Interviewer: What surface of the target, a leucine rich repeat variant from Microlunatus, does the binder cover?

Designer: A largely helical face with exposed tryptophans and charged side chains. All structures and binding outcomes here are computed predictions, not measurements.

Interviewer: The target reads: MPYFLGVCGGYDAAGPARLRKVGGVSCISFLSPEQRATLGQVTCELSPEEVRAAHPMPPVTDGTLARIRLLARNPDPLIRAAAASKRQAPAETLDALSRDADLTVRSSVARNESASAEVLRRLAGDPSAQVRGWVAANRACPRELLEKLAGDPDETVRKVVDWAFAWA

The starting binder reads: SSIFEGFSKKDQVDLLYRMLENGVDVDKLIKEENKEDLKNLLEKLKAYLKRELDYVDDDEYKEYFREKISEVERILKKLDEQ

Here is the predicted structure of the unmutated complex.
């Protein structure tokens, strides 16, 4: 069953219209860590039923974390990128995947709003403008890092920053 | 000058969705982006949201997706009135 995330919680989704829901693997980036904390949000790794029951969010089990860690070590970069997209991905897993050789994996970490400021800082120096652009588009991106990216050599990154200043 | 042109087609839709979730200035977006390109992205986003609405069972999640679809439809209407 495809995993559905996004409330933003049914509650956050049931609250103000601005609240967001993340569905499927690719949607984990729609919820910021702060939004989840404020609204008791669920993660995108839960079944629809678990998501409904998770206002407040259900506890993460050792089995869930172990599965994500296994996915993160898979030889196929698409599988590792799926691990990088998991809201429940352990901090050490996202840290390791931020150094992945594969661009798609690093982009998935840059899009993950559960990524730490330290990881985002590393990815802000990534050789790929696509990765740096996603760092600037990430709501978890610290303001000072966004300001640094305003001077990025890549025009697309600078354009994302210009819009992101208005988002906050 | 398009914010989307530096991203893959798949990522352009995801970026648009994130911009809407972050409270983007819609009037500025309509003014600065190519009308047909933005319309295409909004239509793709609407299709994605409708699939998510059909998939979820939770009433709160259904309401969230309905509200988001309505938001996209309002922007499409504004775009046509430009």

What does F7M/L29F/V56I/E67Q do?

Designer: Binder F7 lies against target G133, W134, T156 and V160, and L29 against W163; V56 and E67 make little or no contact. The variant scores far below the start. F29 keeps W163, but M7 only grazes T156. Losing the ring plausibly hurts, though four substitutions share the result.

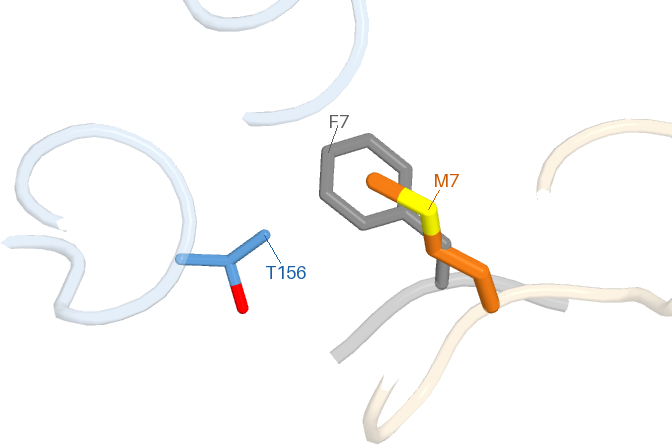
F7M near target T156, with the old binder overlaid on the new pose; old side chains are gray, new ones orange and target residues blue. Only one of the repeated predictions is pictured each time, with dashes for its possible hydrogen bonds; the discussion ignores those that don't recur across predictions.

Interviewer: And I3W/E21W/D58E/Y64W?

Designer: Binder I3 rests on target K159, V160 and W163. D58 meets target R52, Y64 meets target L19, and E21 is peripheral. Predicted affinity falls sharply. W64 adds target Y11 and W21 brushes it, but W3 and E58 hold nothing steadily. Tryptophan may be too bulky at position 3, though it isn't tested alone.

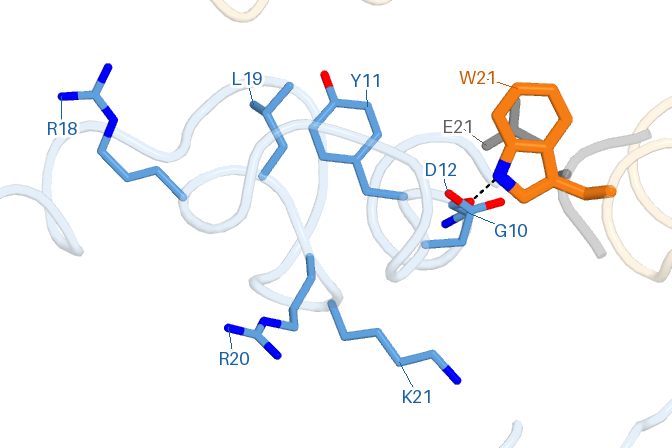
E21W with target Y11, L19 and R20.

Interviewer: What about E52K?

Designer: Binder E52, in helix 3, touches target F4. The variant ranks about level with the start. K52 forms a salt bridge to target E50 and a hydrogen bond to E45's backbone, while binder Y64 loses target L19. Gains and losses may cancel.

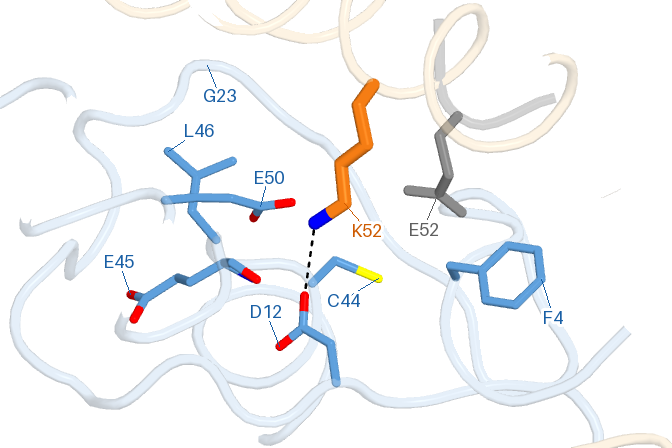
E52K with target F4, E45 and E50.

Interviewer: How does M19L/N22S/Y48F/E60Y fare?

Designer: Binder M19 contacts target W163 and W167, and N22 contacts R139 and W167; Y48 and E60 are hardly involved. The calculation disfavors this set. F48 and Y60 gain contacts and S22 retains a hydrogen bond to target R139, but binder L19 misses W167. Thinner tryptophan coverage is one possible cause.

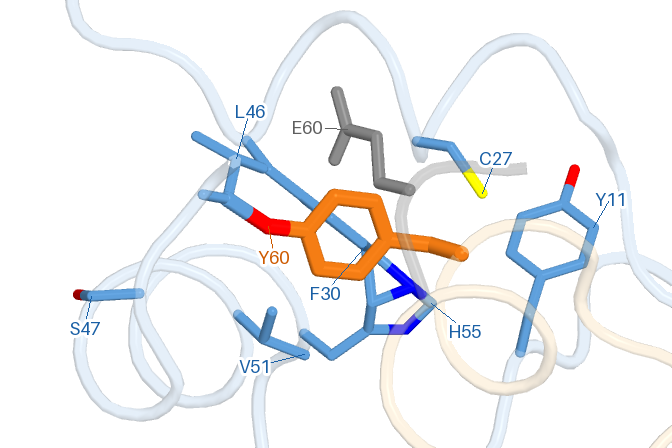
E60Y with target V51 and H55.

Interviewer: And L29S?

Designer: Binder L29, in helix 2, leans on target W163. This variant ranks far worse, and the model cannot place it reliably. Small, polar serine probably removes nonpolar support for the tryptophan, or for the binder's own fold.

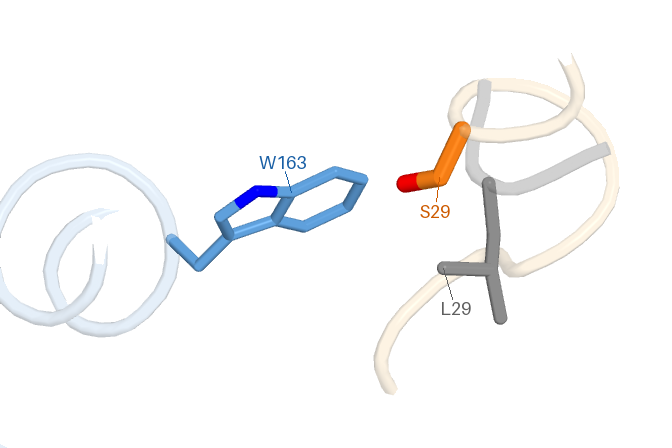
L29S beside target W163, with the variant overlaid on the earlier pose.

Interviewer: What does M19F change?

Designer: Binder M19, in helix 1, spans target W163 and W167. Predicted affinity rises, making this the incumbent. F19 keeps both partners, and its flat, rigid ring probably fits them better than flexible methionine.

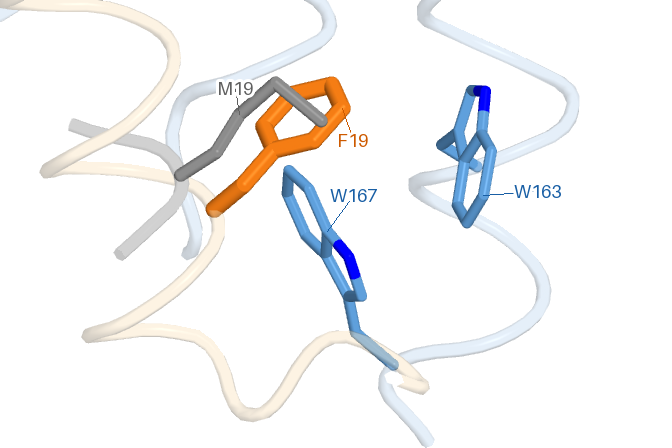
M19F with target W163 and W167.

Interviewer: What about K10R?

Designer: Binder K10, also in helix 1, touches target Y3. The score is essentially unchanged. R10 meets target F30 instead, apparently an even trade for another long, positive side chain.

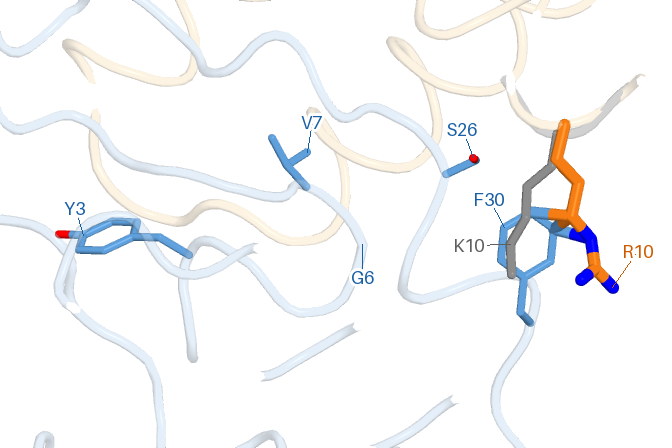
K10R with target Y3 and F30.

Interviewer: And K28E?

Designer: Binder K28 lies along target W163. The calculation shows no real preference. E28 keeps that contact, while binder E32 gains the tryptophan and I3 loses it. The side chain's carbon stem may matter more than its charge.

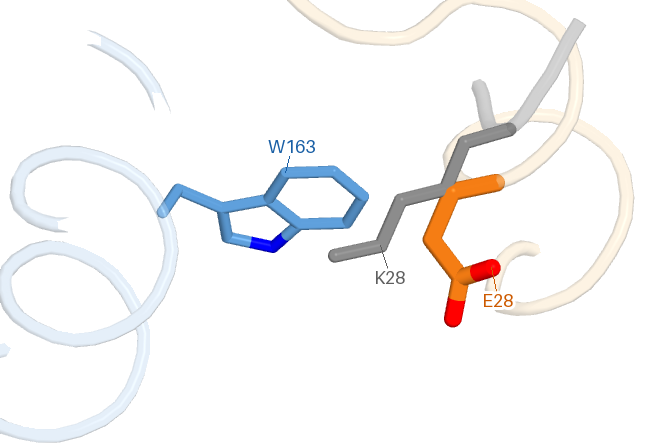
K28E beside target W163.

Interviewer: How about V24Y?

Designer: Binder V24 reaches target W163 from a loop. The variant scores below the incumbent. Y24 scarcely reaches the tryptophan, and a new salt bridge from binder K28 to target D162 doesn't compensate. The space likely suits something compact.

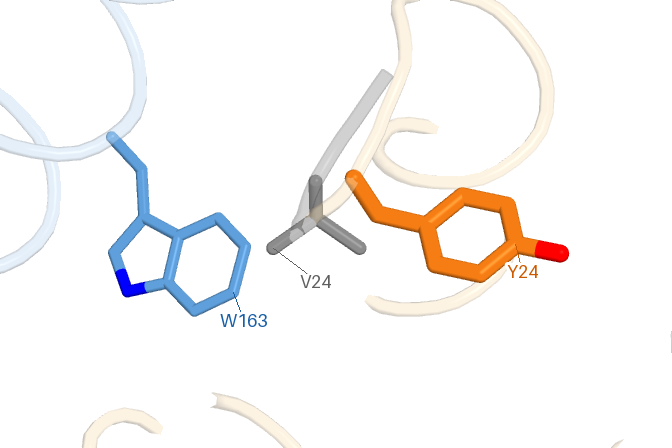
V24Y near target W163, with the old binder overlaid on the new pose.

Interviewer: What happens with L15R/F19V/E21D/Y64G?

Designer: Binder L15 sits on target W134, F19 on W163 and W167, and Y64 on P16; E21 is marginal. The calculation strongly disfavors the variant and finds no dependable binding position. Adding charge at 15 and shrinking 19 could both spoil nonpolar packing, while glycine could loosen helix 4. Their effects can't be separated.

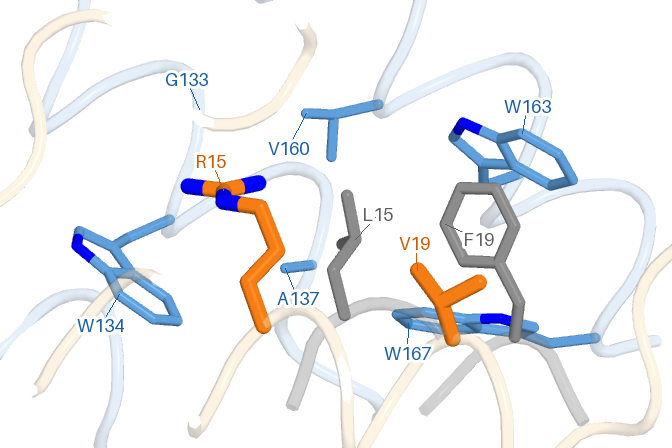
L15R/F19V with target W134, W163 and W167.

Interviewer: And I3M?

Designer: Binder I3, in the opening loop, contacts target K159, V160 and W163. Predicted affinity holds steady. M3 keeps all three, so a similarly sized nonpolar side chain seems interchangeable.

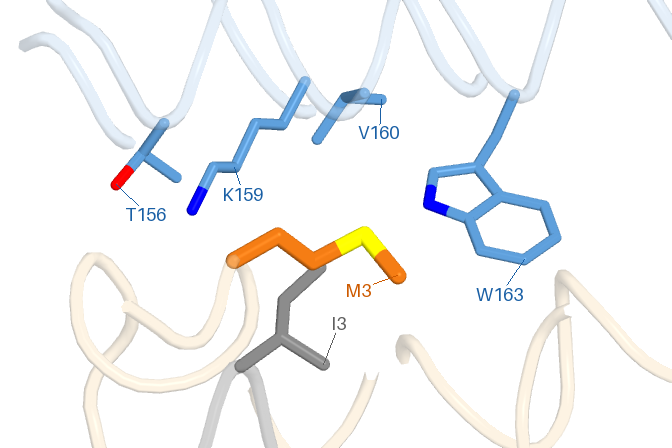
I3M with target K159, V160 and W163.

Interviewer: What about I3E?

Designer: It replaces the same isoleucine on that patch, and the variant ranks far below the incumbent. The binder adopts a different pose, with E3 making no lasting contact. A carboxylate probably suits this nonpolar spot poorly, even with target K159 nearby.

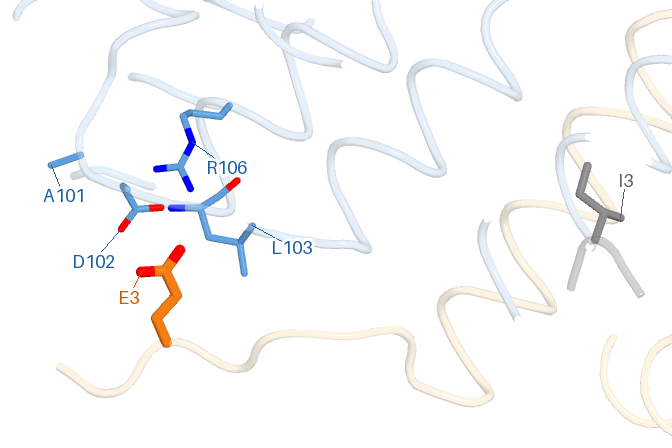
I3E near target D102, L103 and R106, with the old binder overlaid on the new pose.

Interviewer: How does R18Y do?

Designer: Binder R18 lies on target W134 and hydrogen-bonds to R111's backbone, despite their like charges. Predicted affinity falls. Y18 hydrogen-bonds to target E113 and R139's backbone and touches W134, A137 and W167. Those contacts don't explain the drop, though the lost bond to R111 may contribute.

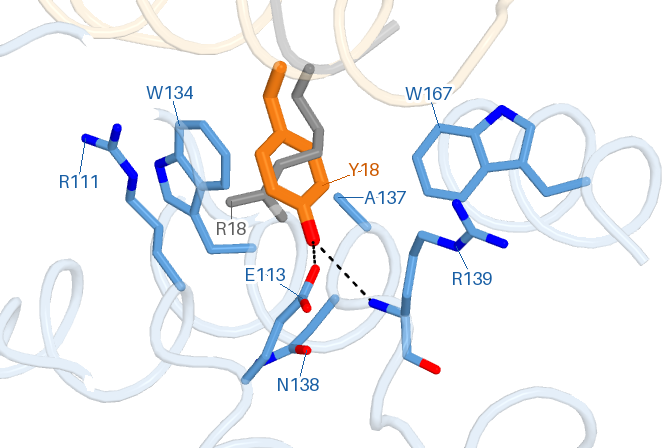
R18Y with target R111, E113, W134 and R139.

Interviewer: And K10I?

Designer: Binder K10 starts against target Y3. This variant ranks worse. I10 finds no consistent partner, and binder D14 stops packing against target R111. Since arginine is tolerated, position 10 may need reach or positive charge.

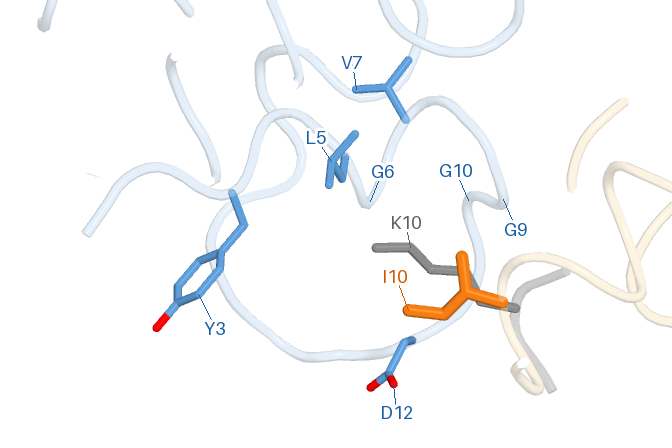
K10I near target Y3, L5 and V7.

Interviewer: What does I3V do?

Designer: It trims a methyl group from the isoleucine touching target K159, V160 and W163. The calculation favors it, and it joins M19F in the incumbent. V3 has the same partners, so contacts don't explain the gain; perhaps the smaller residue seats more easily.

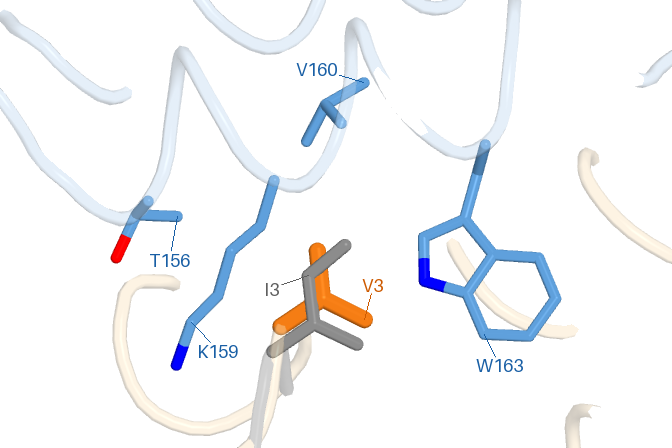
I3V with target K159, V160 and W163.

Interviewer: What about D14L/E52K/E60R/E67I?

Designer: Binder D14 forms a salt bridge with target R111 and touches W134; the three glutamates have no steady partners. The variant scores above the incumbent, and all four substitutions carry forward. L14 lies against target R111 and W134, R60 reaches target L19, and I67 meets C44; K52 stays free. Binder R18 also gains a salt bridge to target E113. Added packing may outweigh D14's lost charge pair, but no single substitution can take the credit.

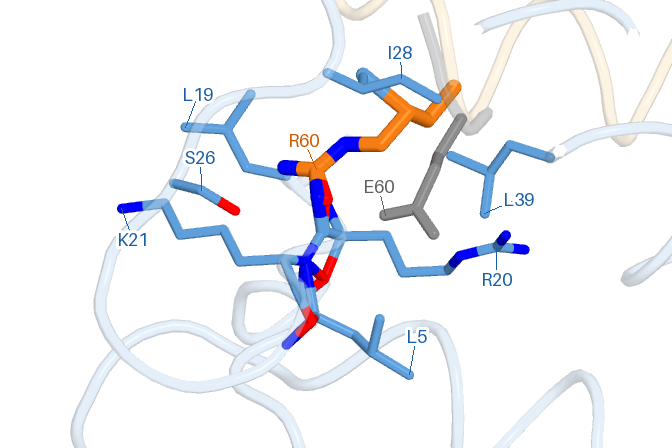
E60R with target L19, R20 and K21, with the old binder overlaid on the new pose.

Interviewer: And D58E?

Designer: Binder D58, in a loop, only skims target R18 and L19. The ranking hardly moves. E58 grazes target P16 instead, so either acid probably contributes little.

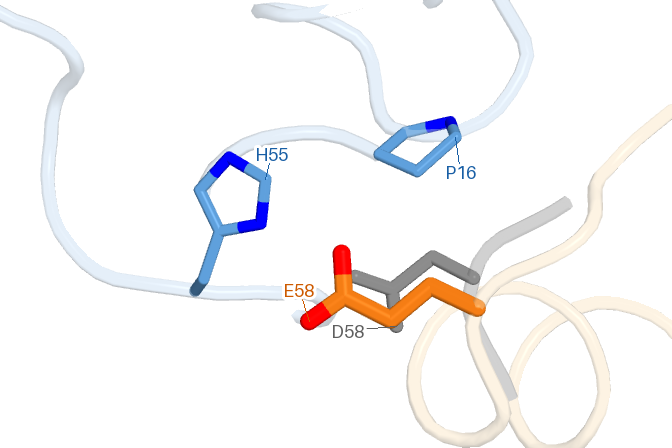
D58E near target P16 and H55, with the old binder overlaid on the new pose.

Interviewer: Which design is best overall?

Designer: The one carrying I3V/D14L/M19F/E52K/E60R/E67I, which ranks far above the start and has a confidently predicted interface.

Its sequence is: SSVFEGFSKKDQVLLLYRFLENGVDVDKLIKEENKEDLKNLLEKLKAYLKRKLDYVDDDRYKEYFRIKISEVERILKKLDEQ

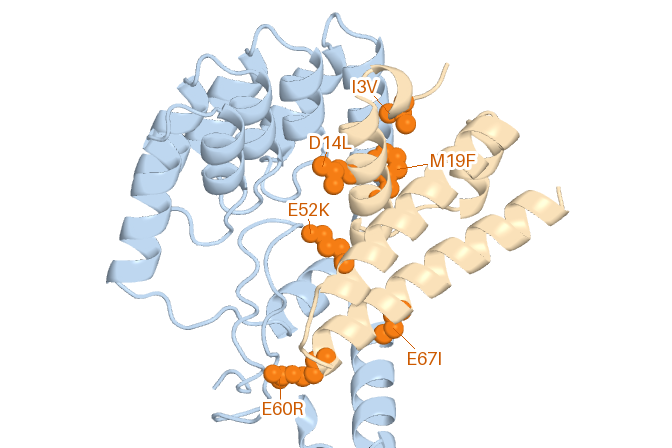
The final complex, with the target pale blue, the binder pale orange and side chains differing from the start as orange spheres.

Interviewer: What does this target want from a binder?

Designer: The predictions favor nonpolar cover for its tryptophans. Around target W163, that means valine at binder position 3, compact V24, L29, and phenylalanine at 19, which also reaches W167. Target W134 is covered by binder F7, L14 and L15, although these are never changed singly.

Polar contacts frame that patch. Binder D11 pairs with target R111 and hydrogen-bonds to Q130 and W134, while binder R18 engages E113 and nearby backbone. Position 10 does best with lysine or arginine, and positions 28, 52 and 58 tolerate the swaps tried.

The calculations argue against glutamate at 3, serine at 29, isoleucine at 10, and tyrosine at 18 or 24. Extra contacts alone don't ensure higher predicted affinity; a close fit around the tryptophans appears to matter more.